# Teaching a Nanobody to Read a Mixed Surface, One Substitution at a Time

A patch of protein surface that mixes greasy and charged side chains sets a binder two problems at once. Its nonpolar parts reward close-fitting, water-avoiding contacts, while its charged parts penalize any partner that buries them without compensation or brings up a matching charge. The target here is a YdhG-like domain-containing protein from the Terrabacteria group, and the binder is a nanobody, a single antibody domain that makes contact mostly through three loops, CDR1, CDR2 and CDR3.

Target sequence: MQSRAADVDAYLAEVPTERWPVLVALRDRCRAALPGYEEGMAHGMPSYARRGIVAVAWASQKRYVSLYVMEAEVVDGHREELAASGASVGKGCIRFAGPEKIDLALVDRLLRATATSATALC

Starting nanobody sequence: QVQLQESGGGLVQAGGSLRLSCAASAAISSFQAMGWYRQAPGKERAAAAAATSSGLTKAADSVKGRFTISRDNAKNTVYLQMNSLKPEDTAVYYCAAMGYNGTTYDYWGQGTQVTVSS

The predicted pose of the binder on its target:
Amino acid sequence: MQSRAADVDAYLAEVPTERWPVLVALRDRCRAALPGYEEGMAHGMPSYARRGIVAVAWASQKRYVSLYVMEAEVVDGHREELAASGASVGKGCIRFAGPEKIDLALVDRLLRATATSATALC
Amino acid sequence: QVQLQESGGGLVQAGGSLRLSCAASAAISSFQAMGWYRQAPGKERAAAAAATSSGLTKAADSVKGRFTISRDNAKNTVYLQMNSLKPEDTAVYYCAAMGYNGTTYDYWGQGTQVTVSS
């Protein structure tokens, strides 16, 4: 379900307690790796945008956690690692089969690659 | 190997209060999260409260407003303040910790019994 939460704090208040610690960790990793991005809600999802362009979003779904990395080259460069971690990878959309299946170290690498690519474009 | 040790359990009358402590053998700032779980007789272990390394906390709906988790990084200790206790809160309470890149609770204490008499 897409959330009607007004901000990420409200979004996290809606999640089940069992999922909550990992989703807070995911949020914290996004904030740390994407300095200069604005955190907000886009299409009912926690999102990180720079100059009005969303680069990363994530969502807690009923049966999976989705991570959207808008730069296709970043996803393509990590596709084999993502598949090996058990994630389902489509165009810019990564799905983990639950919060316990998230590879936070790999997520950190994706987020940092996103930030580096955006900085180089400046 | 990280070790967690609970204390503060015991027998208390309904309406009373208890404070549980969980001492960690490693700096609690290095854990992604710490939490309190409980297992009542004949029931599955369930989350009661959680705290993240960033200082956010959450309590399960069944204990919201009555239980408060807190952290003291200097003492490597996590607390569970339990107020307005009910007989339904009778359970073994476990402290648990999630490693830095962990997404599951891999470190558990041995548990402390809380018994709430009517």

Structures and outcomes alike are computed, not measured, so real binding could differ from what the model predicts. Residues are counted sequentially along each chain shown, not by an antibody numbering scheme.

The target site is mostly helical. L12, A13, W20, P21, V22, V24, A25 and L104 supply nonpolar surface; D9, R27, D28, R29, E100 and D108 supply charge. In the starting model, CDR2 of the nanobody covers W20 and V24, CDR1 sits by A25 and P21, and CDR3 reaches R29 and the stretch from E100 to L104. Each variant below was built on the best design so far and compared with it.

## S54->G + L56->W + N101->K + Y105->T

In the starting design, S54 in CDR2 hydrogen-bonded to target D28, and its neighbor L56 packed against W20 and V24. In CDR3, N101 hydrogen-bonded to R29, while Y105 made only slight contact with P21.

Against the target, this variant was predicted to perform far worse than the best design so far, so the starting design stayed in place. The model found no placement it could trust, leaving no new contacts to interpret. One plausible factor is K101, which would bring a positive charge toward R29, but four changes came together and none can be singled out.

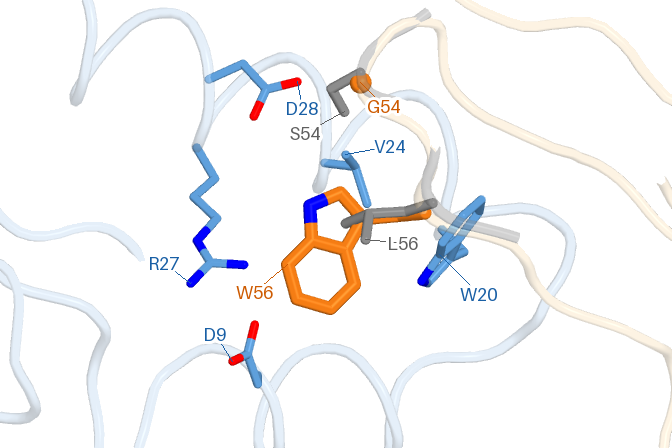
L56->W and S54->G near target residues W20, V24 and D28, with the variant laid onto the earlier design's pose; old side chains are gray, new ones orange and target residues blue. These views use one predicted model apiece and draw its polar contacts as dashes; the discussion ignores those that don't recur across predictions.

## Q32->D + T57->M

Q32 in CDR1 lay against target A25. T57 in CDR2 only grazed W20.

The variant behaved as a badly compromised binder in the model and was not kept. D32 did form a salt bridge with R29, and M57 grazed W20 much as threonine had. Elsewhere, S54 lost its hydrogen bond to D28 and T103 lost its contact with V22. An acidic residue near D28 may cost more than the salt bridge returns, though T57->M could share the blame.

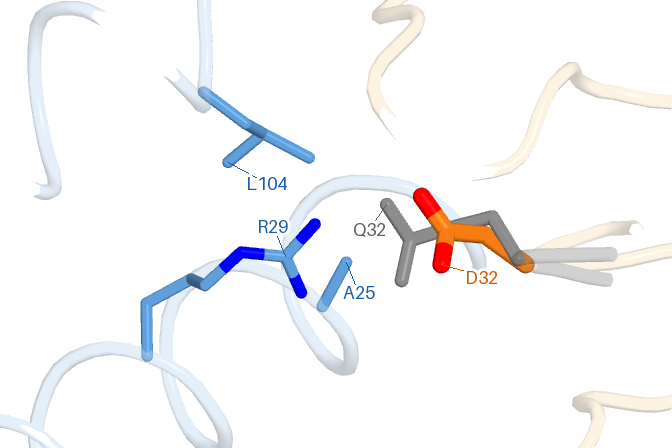
Q32->D near target residues A25, R29 and L104.

## S54->T + L56->F + Y100->H

S54 held its hydrogen bond to D28, and L56 covered both W20 and V24. Y100 in CDR3 packed on R29 and hydrogen-bonded to it through the nanobody's backbone.

Predicted binding deteriorated plainly versus the best design so far, which remained the starting design. T54 kept the bond to D28 and added packing there, so that contact does not explain the loss. F56 stayed on W20 but no longer covered V24, and H100 had no lasting contact with the target. Loss of nonpolar cover on V24 and of the R29 contact probably both mattered; the variant cannot separate them.

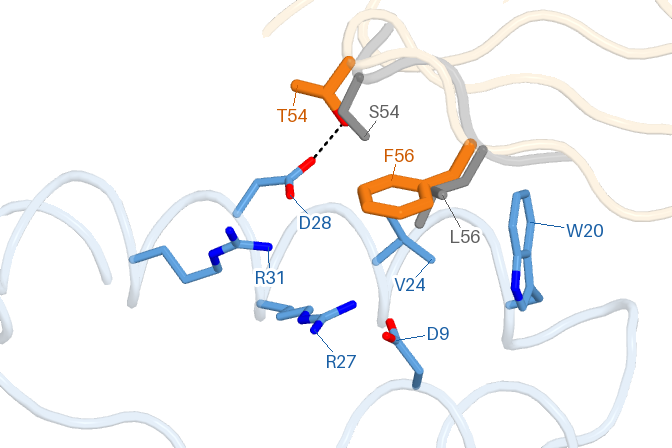
L56->F and S54->T near target residues W20, V24 and D28.

## T52->V + N101->S + T103->V

T52 in CDR2 packed on W20 and V24. N101 hydrogen-bonded to R29. T103 in CDR3 touched V22, E100, I102 and L104, and its side chain hydrogen-bonded to the backbone of E100.

Model output for this variant showed impaired binding to the target, and the starting design was retained. V52 kept both of its predecessor's contacts. S101, however, gave up R29 for a glancing touch on A105, and V103 made only light contact with E100 and I102. The S54 bond to D28 also disappeared. Lost polar contacts are the likeliest explanation, with no one substitution identified as the cause.

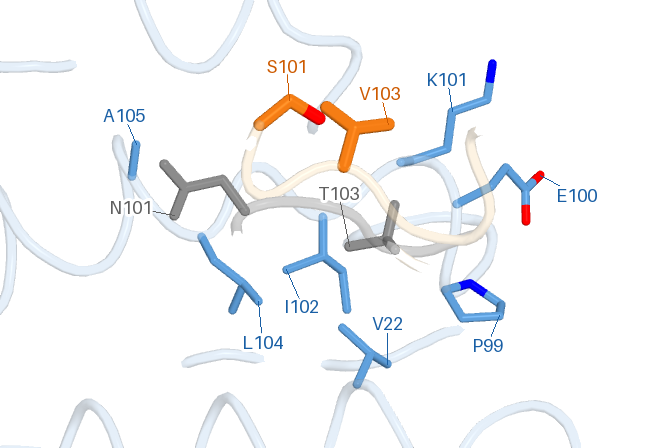
T103->V and N101->S near target residues E100, I102, L104 and A105.

## S54->F + T57->M

This pair returned to CDR2, where S54 bonded to D28 and T57 brushed W20.

The variant was predicted to bind the target far less avidly than the best design so far, and neither substitution was carried forward. F54 only skimmed D28, while M57 touched W20 as lightly as T57 had. Phenylalanine cannot replace serine's side-chain hydrogen bond to a charged aspartate, which may account for part of the drop. T57->M remains a possible contributor.

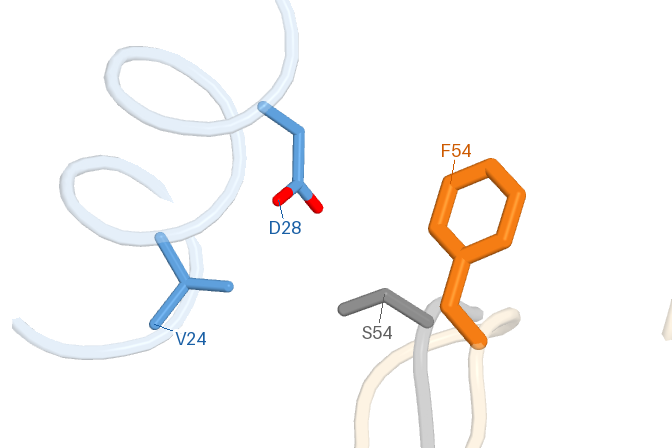
S54->F near target residues V24 and D28.

## Q32->E + A51->S + N101->I + Y105->L

Q32 packed on A25, and N101 hydrogen-bonded to R29. A51 in CDR2 and Y105 in CDR3 were peripheral, lightly touching W20 and P21 respectively.

Against the target, the variant was predicted to perform far worse than the best design so far, which did not change. E32 formed a salt bridge with R29, as aspartate had at this position, and S51 still grazed W20. I101 and L105 held no stable contact, and S54 lost its bond to D28. The new salt bridge evidently did not offset the rest; isoleucine's inability to hydrogen-bond with R29 is one likely cost.

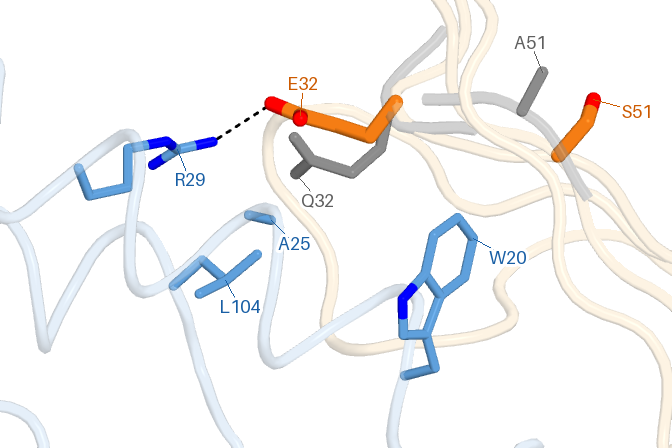
Q32->E and A51->S near target residues W20, A25 and R29.

## K58->Y + Y100->V

K58 in CDR2 packed on T17 and W20, and its side chain hydrogen-bonded to the backbone of A13. Y100 packed on R29, with a further hydrogen bond from its own backbone.

The variant behaved as a severely compromised binder in the model, so both original residues stayed. No reliable placement emerged, and the contacts therefore cannot explain the result. Replacing a flexible, charged chain with a rigid aromatic one at position 58 may have fitted poorly, but Y100->V is an equally open suspect.

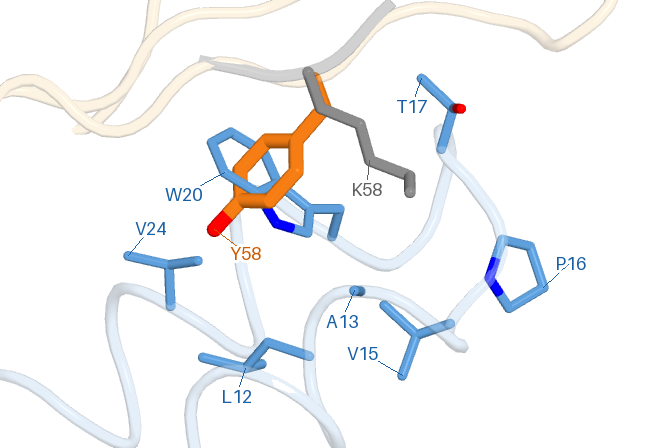
K58->Y near target residues A13, T17 and W20, with the variant laid onto the earlier design's pose.

## S54->E + L56->G + N101->S

Once more the S54 bond to D28, the L56 packing on W20 and V24, and the N101 bond to R29 were all altered together.

Predicted binding deteriorated versus the best design so far, and the starting design held its place. E54 only skirted D28, G56 was left with a faint touch on W20, and S101 had no enduring contact. T103 moved its side-chain hydrogen bond from the backbone of E100 to that of P99. Glycine has no side chain to cover nonpolar surface, and glutamate shares D28's negative charge; either could have hurt.

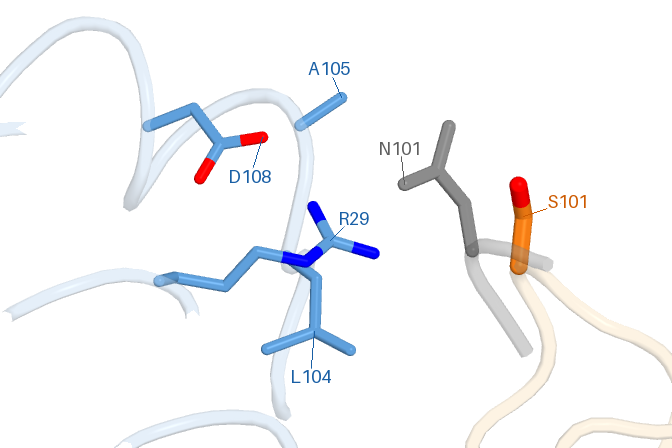
N101->S near target residues R29, L104, A105 and D108.

## A50->W + A51->I + T52->W + K58->M

This variant enlarged much of CDR2. A50 packed on W20, A51 touched it lightly, T52 lay on W20 and V24, and K58 bonded to the backbone of A13 while packing on T17 and W20.

Model output for this variant showed severely impaired binding to the target, and none of the changes was adopted. The predicted pose was too uncertain to read contacts from. Two tryptophans in place of small residues may simply have crowded the loop against the target, though the evidence cannot settle this.

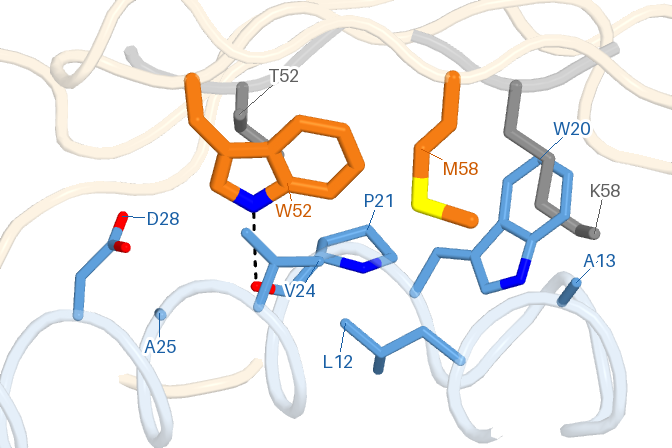
T52->W and K58->M near target residues L12, A13, W20 and V24.

## Y100->R + N101->D + G102->S + T103->V

Four consecutive CDR3 residues changed. Y100 and N101 both engaged R29, G102 touched L104 slightly, and T103 packed on V22, E100, I102 and L104 and bonded to the backbone of E100.

The variant was predicted to bind the target about as well as the best design so far, so the starting design was kept. R100 lost steady contact, but D101 formed a salt bridge with R29, albeit with its negative charge close to D108. V103 retained all four packing contacts without the hydrogen bond, and S102 still grazed L104. Gains and losses appear to have balanced.

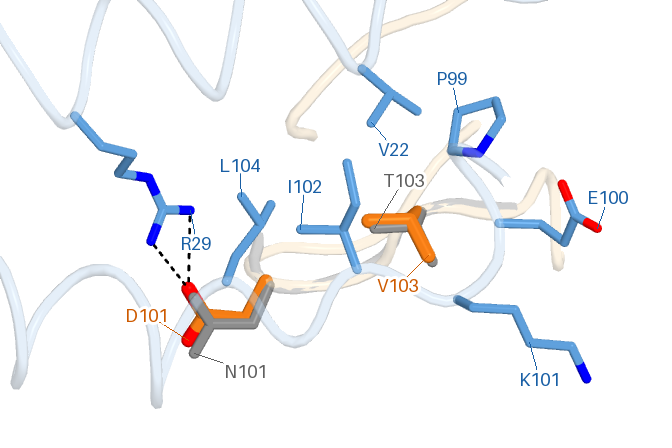
T103->V and N101->D near target residues V22, R29, E100 and L104.

## G102->S + T104->V

Two small CDR3 changes followed. G102 touched L104 slightly, and T104 did the same with E100.

Against the target, this variant was predicted to perform better than the best design so far. It became the new best, carrying S102 and V104 forward. The contacts do not explain why: both new residues touched the same target residues as lightly as before. Since the two changes came together, credit cannot be divided between them.

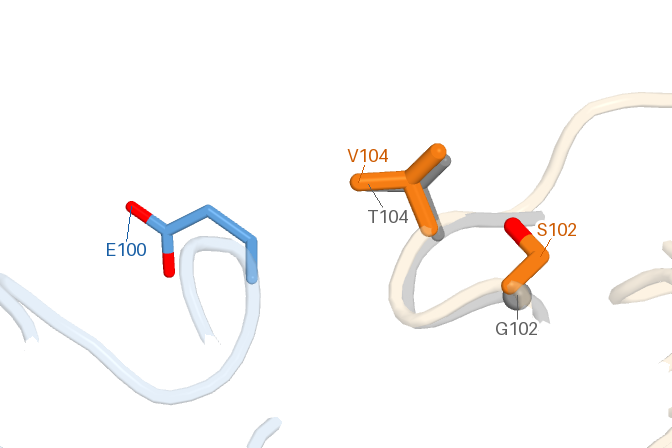
T104->V and G102->S near target residue E100.

## A50->R + S54->W + Y105->W

The new best design still had A50 packed on W20, S54 bonded to D28, and Y105 lightly touching P21.

The variant behaved as a drastically compromised binder in the model, and the design with S102 and V104 stood. No trustworthy pose was produced. Each substitution installed a much larger side chain than alanine or serine, or a bulkier aromatic than tyrosine, so crowding is a reasonable guess, but not one the contacts can confirm.

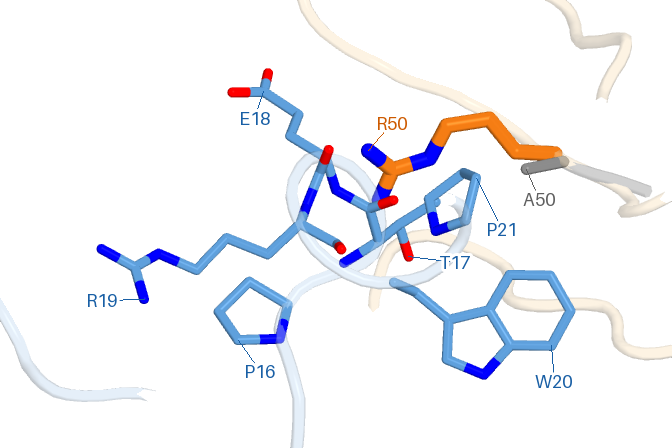
A50->R near target residues T17, W20 and P21, with the variant laid onto the earlier design's pose.

## A33->V + L56->T + A59->F

A33 in CDR1 brushed P21. L56 covered W20 and V24, and A59 in CDR2 skimmed T17.

Predicted binding deteriorated versus the best design so far, which was left unchanged. V33 now packed on P21, and T56 still reached both W20 and V24. F59 lost contact with the target, and K58 lost its packing on T17 along with a hydrogen bond to the backbone of V15. The disturbance around K58 may outweigh the gain at P21, but the three changes cannot be untangled.

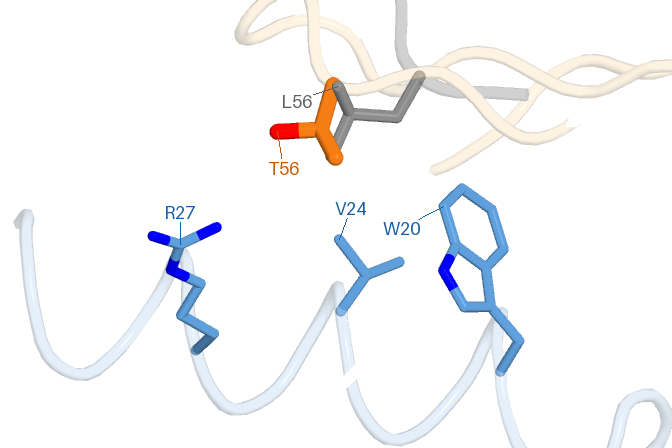
L56->T near target residues W20, V24 and R27.

## L56->R + S102->W

L56 again covered W20 and V24, while S102, inherited from the earlier improvement, touched L104 lightly.

Model output for this variant showed impaired binding to the target, so L56 and S102 both remained. R56 kept W20 but lost V24 and came close to R27, a like charge. W102 added only a slight touch on R29, while N101 lost its hydrogen bond to that residue. Repulsion between R56 and R27 is a likely cost, alongside whatever W102 contributed.

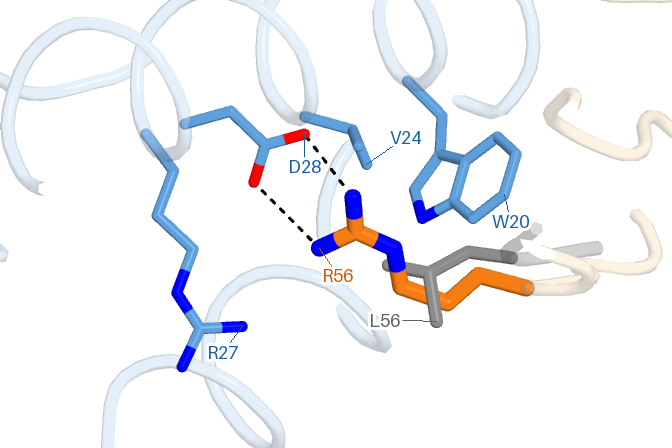
L56->R near target residues W20, V24, R27 and D28.

## A33->M + S102->Y

A33 grazed P21 and S102 grazed L104, so both substitutions put longer side chains where contact had been minimal.

The variant was predicted to bind the target far less avidly than the best design so far, and was set aside. The model could not place it with confidence. Added bulk may have been hard to accommodate at one or both positions, but the contacts give no direct support.

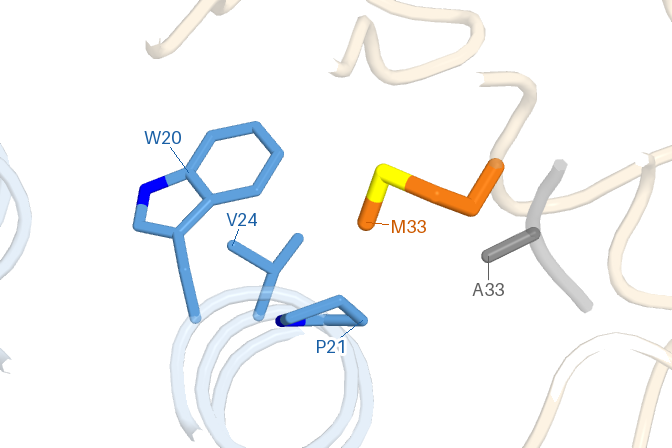
A33->M near target residues W20, P21 and V24.

## A33->W + A50->H + N101->D

A33 brushed P21 and A50 packed on W20. N101 both hydrogen-bonded to R29 and packed on A105.

Against the target, the variant was predicted to perform far worse than the best design so far, which carried on unaltered. Again there was no dependable pose. D101 had appeared earlier in a variant that held level, so it is not an obvious culprit by itself; tryptophan or histidine in place of a small alanine may have been the larger burden.

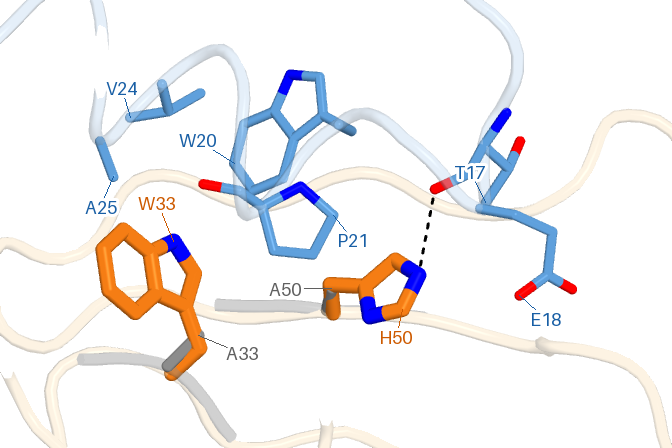
A50->H and A33->W near target residues W20, P21 and V24.

## K58->L + M98->L + N101->W

K58 hydrogen-bonded to the backbones of A13 and V15 and packed on T17 and W20. M98 in CDR3 packed on V22. N101 bonded to R29 and packed on A105.

The variant behaved as an improved binder in the model and became the new best, adding L58, L98 and W101 to S102 and V104. The whole pose shifted. L58 packed on L12, A13 and W20; L98 moved to P21; and W101 spread over R29, L104, A105 and D108. L56 now met D9 and L12, while S54 lost its bond to D28. Broader nonpolar contact probably repaid the lost hydrogen bonds, though the three changes act as a set.

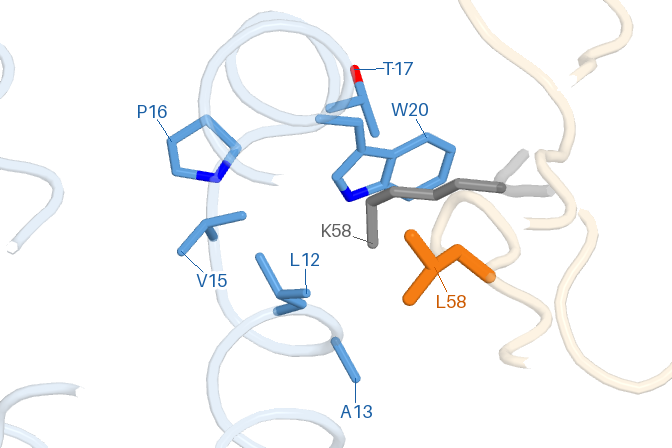
K58->L near target residues L12, A13, T17 and W20.

## Q32->L + Y105->F

In the shifted pose, Q32 packed on A25 and D28 and hydrogen-bonded to R29. Y105 now packed on P21.

Predicted binding held steady versus the best design so far, so Q32 and Y105 were retained for the moment. L32 kept its packing on A25 and D28 but gave up the bond to R29, and F105 stayed on P21. The backbone hydrogen bond from Y100 to R29 also vanished. Nonpolar side chains seem able to stand in for polar ones here, with little net change.

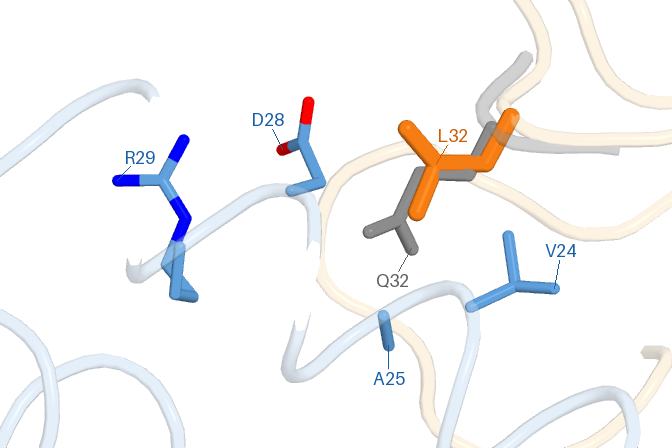
Q32->L near target residues V24, A25, D28 and R29.

## Q32->L + A33->V + T103->V + Y105->F

This variant contained the previous pair plus two valines. A33 lightly touched V24. T103 packed on V22, P99, I102 and L104, with hydrogen bonds to the backbones of V22 and P99.

Model output for this variant showed improved binding to the target, and all four substitutions were carried forward. L32 and V33 both packed on V24, F105 remained on P21, and V103 packed on V22, E100 and L104. Y100 left R29 for D28. Because L32 and F105 alone had held level, the gain depends on adding V33, V103 or both, plausibly through more nonpolar contact.

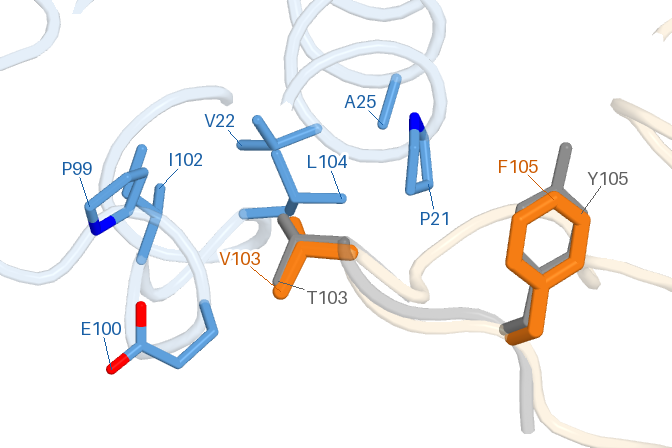
T103->V and Y105->F near target residues P21, V22, E100 and L104.

## The final design

The last variant is the overall best, predicted to bind far better than the starting design, with a confidently modelled interface. It carries L32, V33, L58, L98, W101, S102, V103, V104 and F105.

Final nanobody sequence: QVQLQESGGGLVQAGGSLRLSCAASAAISSFLVMGWYRQAPGKERAAAAAATSSGLTLAADSVKGRFTISRDNAKNTVYLQMNSLKPEDTAVYYCAALGYWSVVFDYWGQGTQVTVSS

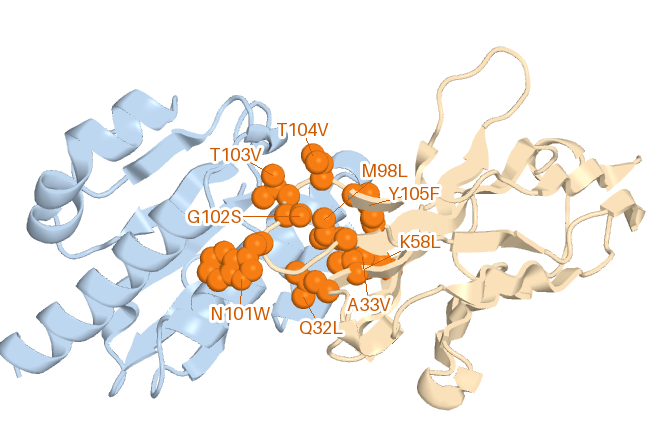
The whole final complex, with the target pale blue, the binder pale orange, and the side chains that differ from the start shown as orange spheres.

## What this target wants from a binder

The predictions favor a largely nonpolar interface fitted between charged residues. In CDR1, leucine at position 32 and valine at 33 cover target V24, with L32 also reaching A25 and D28. Acidic residues at 32 won a salt bridge to R29 but appeared only in much weaker variants. Valine at 33 did poorly in one setting and well in another, so its value depends on its surroundings; methionine and tryptophan there appeared only in failing combinations.

In CDR2, the predictions favor keeping A50 small against W20 and leaving L56 in place, since every variant that replaced either one lost ground. Position 58 suits leucine, which meets L12, A13 and W20, at least alongside L98 and W101. S54 is best left alone, although its bond to D28 is absent from the final model.

In CDR3, W101 spans R29, L104, A105 and D108, while L98 and F105 pack on P21. Valine at 103 covers V22 and L104, but it too depended on context. Serine at 102 is preferable to the bulky aromatics tried there, and V104 came with an improvement that its contacts do not explain.

The broad caution is against large side chains where small ones already fit, positive charge near R27, and trading nonpolar cover for a single new salt bridge. Most substitutions were tested in groups, so these are leanings of the model, not isolated effects.